# Reading a Minibinder's Interface with a LIM Domain Protein

How does a small protein grip a surface where nonpolar side chains sit among charges of both signs? Covering the nonpolar parts releases water, but polar groups buried along the way need new partners. A 72-residue minibinder meets this problem on its target, a LIM zinc-binding domain-containing protein from Ecdysozoa. All structures and binding effects here come from computation, not measurement.

Target sequence: MLSDVAVKVCVHCKCDRADHKATLRGQSFTASERVGISPPLEMPSAAKTQAAGASGNTPDSITRGYAWVPPGLTRLKVEEYMAQLPNHLVPRISSNGAKFREKQLMLQLPRQDLSLAYCKHLSNNVEKKLYEEFINARNEIALDIGFVCPAIPKPMECKKCSGVLERNEMAVIAPKLGESNGWHPACFTCATCEQLLIDLTYCVKDGVIYCERHYAELHKPRCHACDEISMGVP

Starting binder: GPETRVQEFRRNVLKIARSYLRKKGMDSAVEFLERTVEMIPGEAEEYTEEELEQMYAELRRILEELKREAAQ

Computed backbone of the complex, before any changes:
Amino acid sequence: MLSDVAVKVCVHCKCDRADHKATLRGQSFTASERVGISPPLEMPSAAKTQAAGASGNTPDSITRGYAWVPPGLTRLKVEEYMAQLPNHLVPRISSNGAKFREKQLMLQLPRQDLSLAYCKHLSNNVEKKLYEEFINARNEIALDIGFVCPAIPKPMECKKCSGVLERNEMAVIAPKLGESNGWHPACFTCATCEQLLIDLTYCVKDGVIYCERHYAELHKPRCHACDEISMGVP
Amino acid sequence: GPETRVQEFRRNVLKIARSYLRKKGMDSAVEFLERTVEMIPGEAEEYTEEELEQMYAELRRILEELKREAAQ
């Protein structure tokens, strides 16, 4: 995985390491743009969910001033959620938080994990089939969108910090883990990189939540130069 | 039940304003109240003119409560 990263050429994909950083900085994407990027033959269902979750059906009076809001909340509950985030993570329009969110969207869901169309180094039909099987399985088995419960009915322990969430406090809930597992808004983070799970999007493995990038890396090596997951030899 | 719509508005806004004050400071709490003023809109089809006047009055009272809490 980490071998030969000191040379100019990525051992896994054989491409120039300088070219890979340009891909991460080439475009800024919203959740909608990541789902609606043509020409992907097939969009992951979780990417569609991520794009629709914040701004699709939510009235402007609720979203006004924010690049994204948790779905299903009144405006006051959106403000309650945002009050609990550090300022640099709050996605206000034209703020450092919105820029941070856009950057993290690209890091947490690499473009190469959305569609074969963004992969340059899958060399044969076997690897392409394995790629599609992996992405489809991730989307069906592990990938989900958390939701904000505006007032929990019973106290619980935050799954990250072990601090208490009191009755009637706001908590993020991960449906794939069940309603008895909750997080403070700022604690809903990837277990690997500890970054806030952007737009409440998570993958679950063995009771632990990850961003899409680090979920994939639990199962498949990732080339740090081209950012593609390796299908490897079976 | 027994809580009017304005009382519900006051309760929710005060809770959030206190969260801003505690976690981010007085300037953030004031900014939240200012955004709330901007969002009372016009009006809304949802509130009577009397209710809107009461909501603005409650926001002013909340600001004074926060000032007292911040001084302690």
């Amino acid at each position: 995985m980490l071998s030969d990263v000191a040379v100019k050429v990525c051992v896994h994909c054989k491409c120039d390491r300088a070219d890979h950083k340009a891909t991460l900085r080439g475009q800024s994407f919203t959740a909608s743009e990541r789902v609606g990027i043509s020409p992907p033959l097939e969009m992951p269902s979780a990417a569609k969910t991520q794009a629709a979750g914040a701004s699709g059906n939510t009235p402007d009076s609720i979203t006004r001033g924010y690049a994204w809001v948790p779905p299903g909340l009144t405006r006051l509950k959106v403000e309650e959620y945002m009050a609990q985030l550090p300022n640099h993570l709050v996605p206000r329009i034209s703020s450092n938080g919105a820029k941070f969110r856009e950057k993290q969207l690209m890091l947490q869901l690499p473009r190469q994990d959305l569609s074969l169309a963004y992969c340059k180094h899958l060399s044969n039909n076997v690897e392409k089939k394995l790629y599609e099987e992996f992405i489809n399985a991730r989307n069906e088995i592990a990938l989900d969108i958390g939701f904000v419960c505006p007032a929990i009915p019973k106290p619980m322990e935050c799954k990250k910090c072990s601090g208490v969430l009191e009755r009637n406090e706001m908590a993020v809930i991960a449906p794939k883990l069940g309603e008895s597992n909750g997080w403070h808004p700022a604690c809903f983070t990837c277990a690997t990189c500890e970054q806030l799970l952007i737009d409440l999007t998570y993958c679950v493995k063995d009771g632990v939540i990850y961003c899409e990038r680090h979920y994939a890396e639990l199962h498949k090596p990732r080339c740090h130069a081209c950012d593609e997951i390796s299908m490897g030899v079976p | 039940g027994p809580e009017t719509r304005v009382q519900e508005f006051r309760r929710n806004v005060l809770k959030i304003a206190r969260s801003y004050l505690r976690k981010k400071g007085m300037d953030s709490a004031v900014e939240f109240l200012e955004r709330t003023v901007e969002m009372i809109p016009g009006e809304a089809e949802e509130y009577t003119e009397e209710e809107l006047e009461q909501m603005y009055a409650e926001l002013r009272r909340i600001l004074e409560e926060l000032k007292r809490e911040a001084a302690q």

The binder lays helices 1 and 2 against a largely helical stretch of the target, from Arg75 to Asn87. Each candidate is made from the working design, the best so far, and compared with it. Below, target residues are identified as such, and all others belong to the binder.

## The rim of the interface

Asn12 grazes target Leu76, Lys23 brushes target Ala83 and Gln84, and Gly42 has no regular partner. Is N12A/K23R/G42E predicted to bind better than the starting design?

Prediction: Yes, far better, and it becomes the working design. The binder shifts, Arg23 rests against target Gln84, and Glu42 forms a salt bridge with target Arg64, while Ala12 still only grazes target Leu76. The added packing and charge pairing plausibly help, but no substitution can be credited alone.

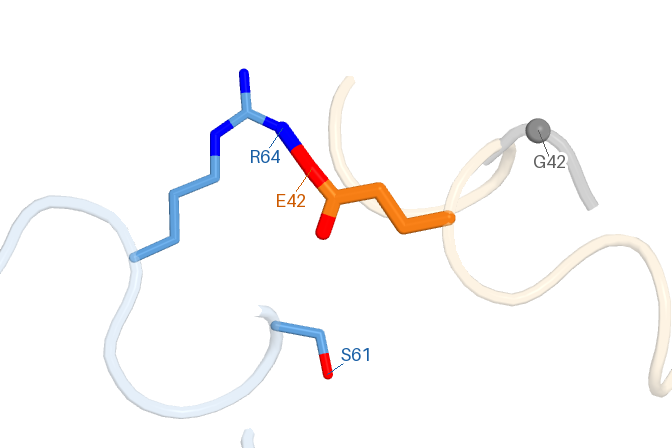
G42E near target Ser61 and Arg64, with the old binder overlaid on the new pose, the old residue gray, the new one orange and target residues blue. Here and below, any dashes link polar atoms that lie close in one sampled model; the discussion ignores those that don't recur across predictions.

## Around target Glu79

Tyr20 lies against target Ala83 and hydrogen-bonds to the side chain and backbone of target Glu79. Would Y20F bind better or worse than the working design?

Prediction: Far worse. Phe20 keeps the contact with target Ala83, but the hydrogen bonds vanish and the binder moves. Phenylalanine lacks only the hydroxyl, so that group appears to hold the ring in register.

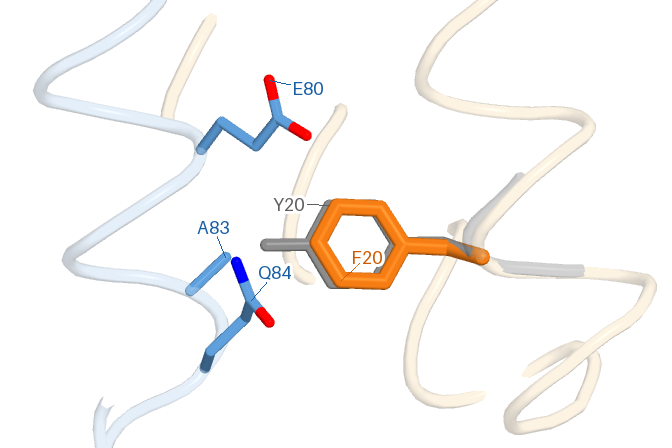
Y20F with target Glu80, Ala83 and Gln84, the old binder overlaid on the new pose.

Alongside Tyr20, Phe32 covers target Leu76 and Glu79, and Arg35 forms a salt bridge with that glutamate. Does Y20N/F32N/R35Q show enhanced affinity?

Prediction: No, greatly diminished. No reliable bound arrangement emerges. Small amides presumably replace neither the aromatic surfaces nor the positive charge, though these losses cannot be separated.

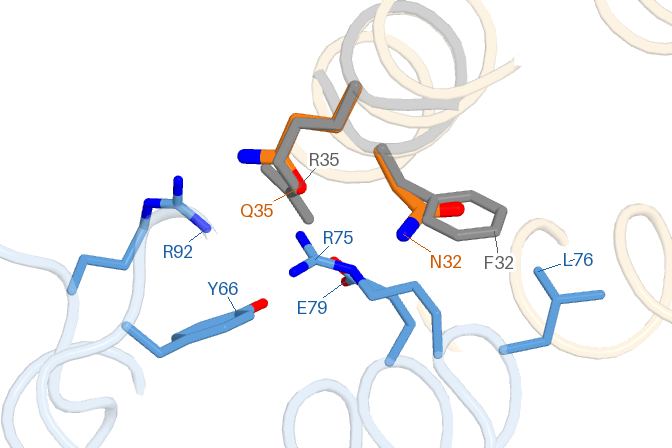
R35Q and F32N overlaid on the earlier pose, with target Arg75, Leu76, Glu79 and Arg92.

Arg35 reaches target Glu79 while sitting near the like charges of target Arg75 and Arg92. What happens to binding with R35K?

Prediction: It probably deteriorates sharply, and the binder's placement becomes uncertain. Lysine keeps the charge, which suggests that arginine's reach or its flat, hydrogen-bonding guanidinium group matters too.

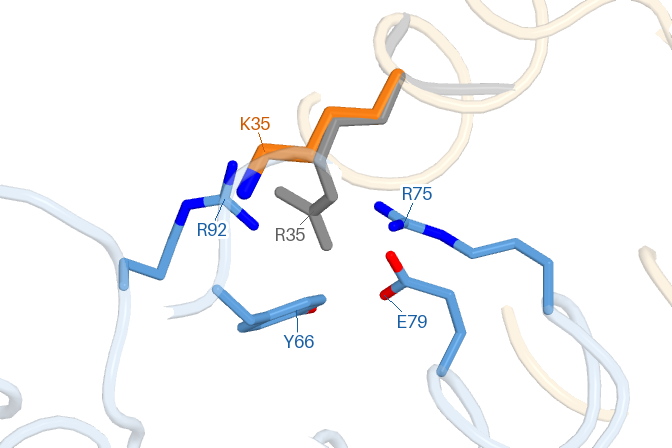
R35K overlaid on the earlier pose, among target Tyr66, Arg75, Glu79 and Arg92.

## The flanks of the target helix

Ser19 skims target Ala83, Arg23 leans on target Gln84, and Met39 lies against target Arg75. Is binding diminished in S19W/R23M/M39L?

Prediction: Yes, severely. The complex is too uncertain to read. Tryptophan may crowd a small space, or branched leucine may fit less well than flexible methionine, but any of the substitutions could contribute.

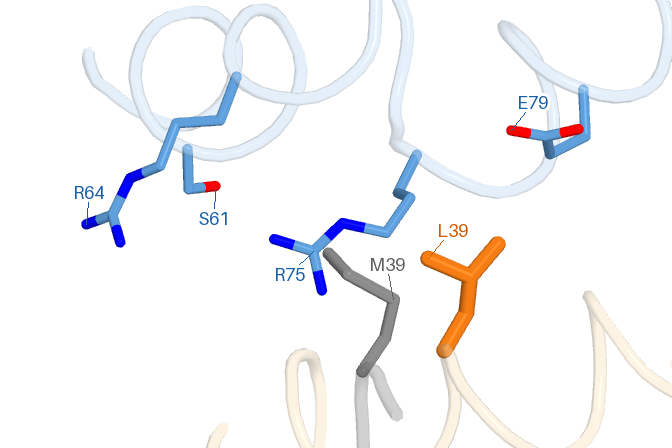
M39L with target Ser61, Arg64, Arg75 and Glu79.

Glu42 pairs with target Arg64. Is the E42R candidate predicted to be the better binder?

Prediction: No, worse. Arg42 finds no lasting partner. Reversing the charge removes the salt bridge, supporting the idea that this basic part of the target prefers an acid.

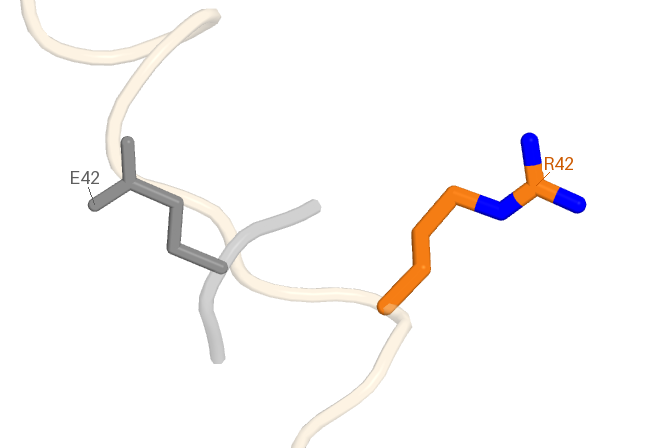
E42R, with the old binder overlaid on the new pose and no target residue near enough to draw.

Lys24 hydrogen-bonds to the backbone of target Met82 and Leu85 and to target Asn87, while nestling against target Ala83 and Asn87. Ala12 grazes target Leu76, and Glu38 has no steady partner. Would A12L/K24R/E38D bind better or worse?

Prediction: Much worse, even though Leu12 and Phe9 now press against target Leu76 and Lys15 is no longer near the like charge of target Lys77. Arg24 keeps the backbone bonds, but loses the hydrogen bond to target Asn87 and the contact with target Ala83, and approaches positive target Arg92. A poorer fit there is plausible, although K24R is not tested alone.

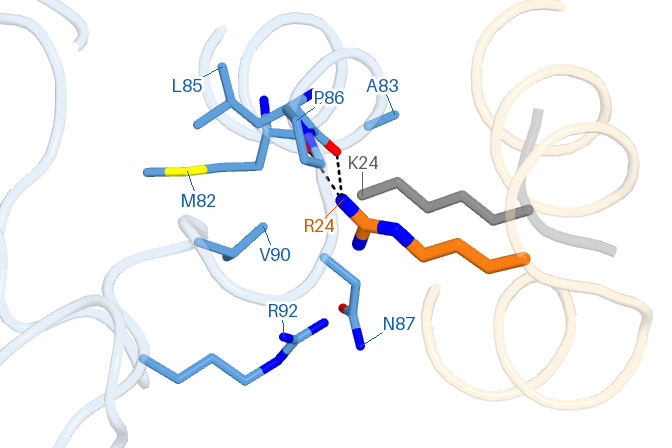
K24R with target Met82, Ala83, Leu85, Asn87 and Arg92.

Tyr20 bonds to target Glu79, Arg23 meets target Gln84, and Ser28 lightly touches target Asn87. Does Y20G/R23P/S28M show enhanced affinity?

Prediction: No, strongly diminished, with no dependable docking. Glycine removes the ring and hydroxyl, and both glycine and proline tend to destabilize helices, so helix 1 itself may suffer.

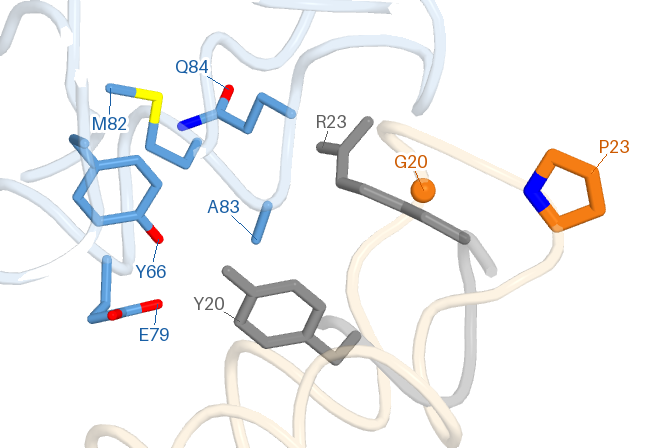
Y20G and R23P overlaid on the earlier pose, with target Glu79, Met82, Ala83 and Gln84.

Ala12 sits at the edge of target Leu76, Arg23 contacts target Gln84, and Glu38 remains unengaged. What happens when the binder carries A12L/R23A/E38K?

Prediction: Binding probably deteriorates greatly. With the complex unresolved, contacts cannot explain why. Both candidates containing Leu12 fare badly, but both also alter Glu38 and another position.

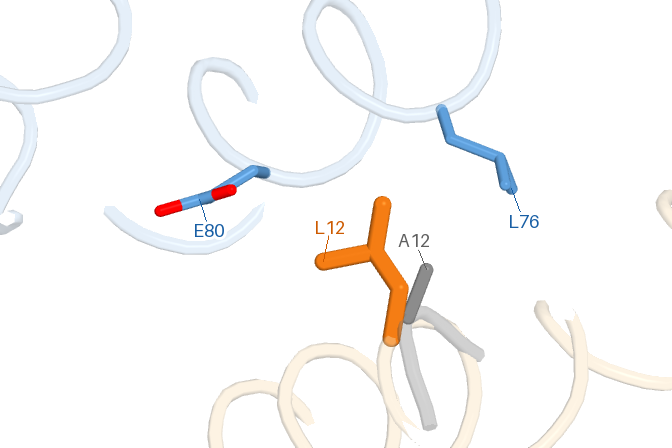
A12L overlaid on the earlier pose, beside target Leu76 and Glu80.

## The central face

Ile16 fits against target Leu76, Glu79 and Glu80, Phe32 shares target Leu76 and Glu79, and Ser28 brushes target Asn87. Is binding diminished in I16E/S28N/F32D?

Prediction: Yes, by a wide margin, and the binder cannot be placed reliably. Putting acids where nonpolar side chains meet the target's glutamates probably trades packing for repulsion.

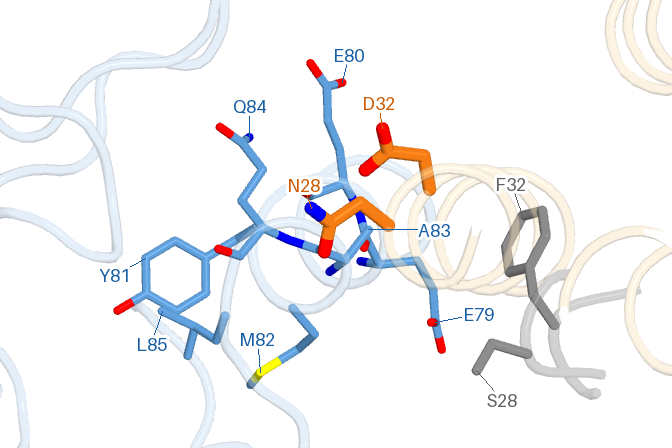
F32D and S28N overlaid on the earlier pose, with target residues Glu79 through Leu85.

Tyr20 and Arg35 both engage target Glu79, while Lys24 bonds to target Met82, Leu85 and Asn87. Is Y20T/K24F/R35H predicted to be the better binder?

Prediction: No, far worse, without a trustworthy bound structure. Threonine and histidine may be too short to reach the glutamate, and the phenylalanine ring cannot supply lysine's hydrogen bonds.

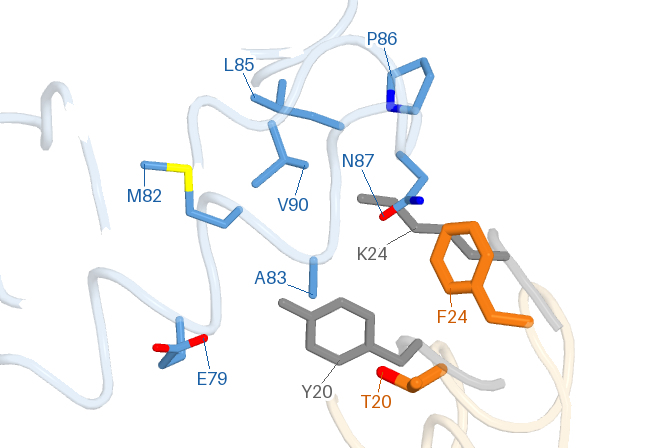
K24F and Y20T with target Glu79, Met82, Ala83, Leu85 and Asn87.

Arg35 is attracted to target Glu79 but lies close to positive target Arg75 and Arg92. Would the R35T candidate, with a neutral side chain here, bind the target better or worse than the working design?

Prediction: Far worse. Thr35 makes only glancing contact with target Arg75 and Glu79. Losing the salt bridge apparently outweighs any relief from repulsion.

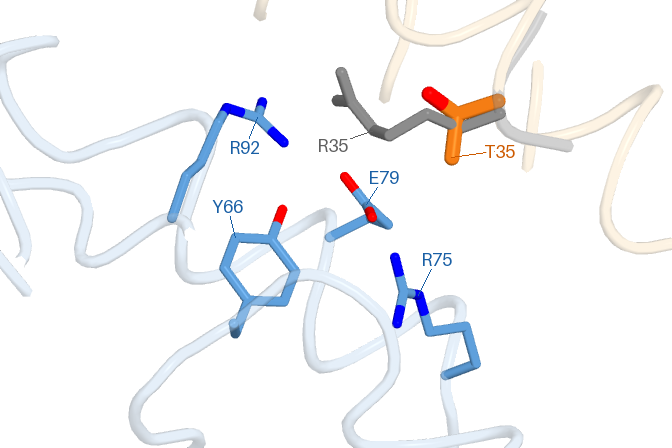
R35T with target Tyr66, Arg75, Glu79 and Arg92.

Ile16 covers target Leu76, Glu79 and Glu80, Arg23 rests on target Gln84, and Arg35 pairs with target Glu79. Does I16Y/R23H/R35W show enhanced affinity?

Prediction: No, greatly diminished. The modelled binder finds no definite position. Tyrosine may be too bulky at position 16, though the earlier single substitutions suggest that losing Arg35 could suffice.

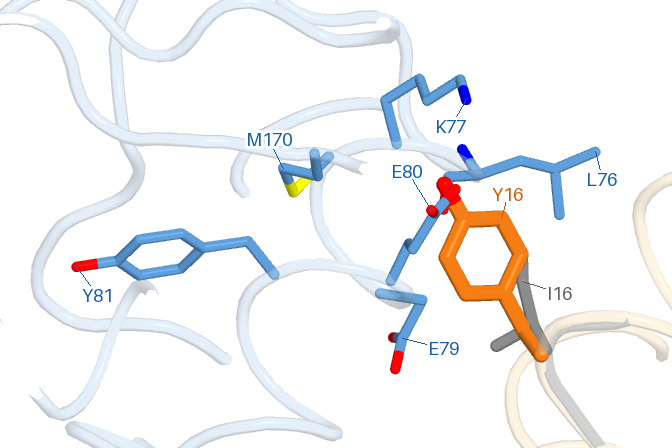
I16Y overlaid on the earlier pose, with target Leu76, Lys77, Glu79 and Glu80.

Ser19 only skims target Ala83. What happens to binding with S19H?

Prediction: It probably deteriorates steeply, and the binding geometry is left in doubt. Together with the candidate containing Trp19, this suggests that there is little room for a ring here, however light serine's contact.

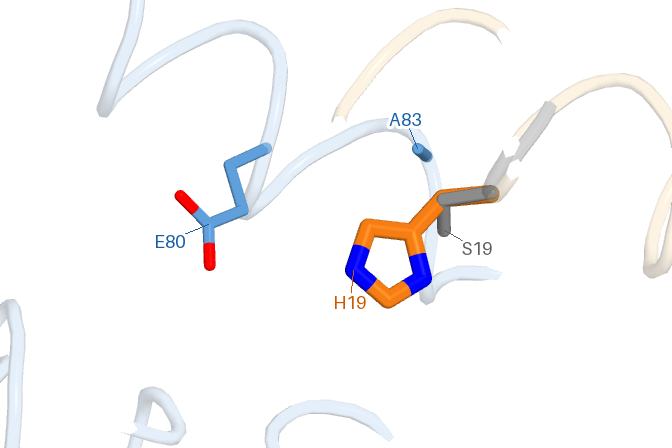
S19H overlaid on the earlier pose, beside target Glu80 and Ala83.

## Along binder helix 2

Pro41, in helix 2, makes no sustained contact with the target. Is binding diminished in the P41E candidate?

Prediction: No, it is enhanced, and P41E joins the working design. Glu41 has no steady target partner either, but Glu42 and Glu43 gain salt bridges with target Arg75, which is no longer close to binder Arg35. Replacing proline may let the backbone present these acids better, and the added negative charge may also help.

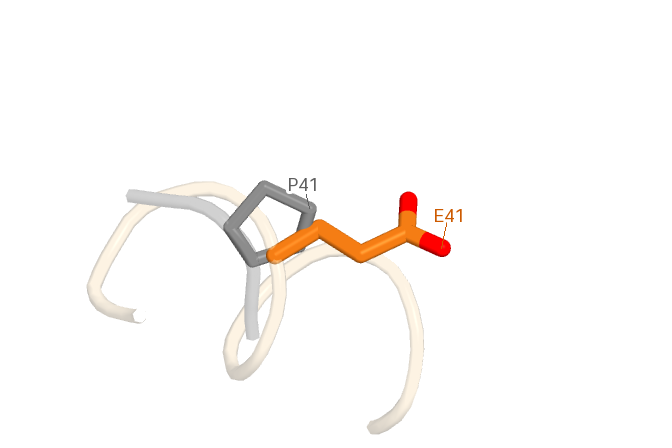
P41E, with no target residue close enough to draw.

Phe9 grazes target Leu76, Phe32 lies against target Leu76 and Glu79, and Glu43 now pairs with target Arg75. Is F9L/F32Y/E43V predicted to be the better binder?

Prediction: No, far worse, with no well-defined complex. Valine cannot form the salt bridge, and tyrosine's hydroxyl may fit poorly at position 32, but neither effect is isolated.

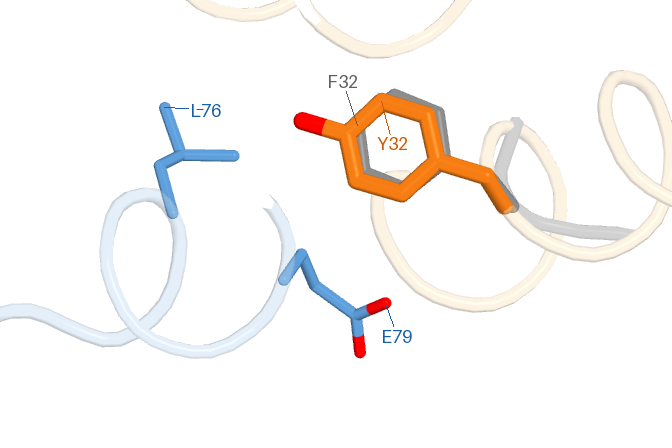
F32Y overlaid on the earlier pose, with target Leu76 and Glu79.

## The whole interface

The best design carries N12A/K23R/P41E/G42E. It is predicted to bind far better than the start, and its interface is modelled with confidence.

Final binder: GPETRVQEFRRAVLKIARSYLRRKGMDSAVEFLERTVEMIEEEAEEYTEEELEQMYAELRRILEELKREAAQ

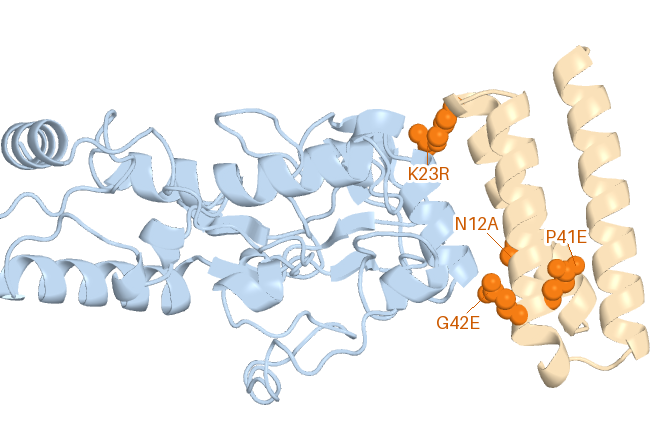
The final complex, with the target pale blue, the binder pale orange and side chains that differ from the start as orange spheres.

The predictions favor nonpolar side chains over target Leu76, supplied by Val13, Ile16, Phe32 and Met39, with specific polar partners beside them. Single substitutions give the clearest support to tyrosine at 20 and arginine at 35, both directed at target Glu79. The modelled contacts also support Lys24 bonding to target Met82, Leu85 and Asn87, Arg23 against target Gln84, and Lys15 paired with target Glu80.

On helix 2, the predictions favor glutamate over proline at 41, and acids at 42 and 43, both of which meet target Arg75 in the final model. They disfavor a bulky ring at 19, a positive charge at 42, and even the conservative Y20F and R35K. On the weaker evidence of combined substitutions, they also argue against acids at 16 and 32 and helix-breaking residues in helix 1.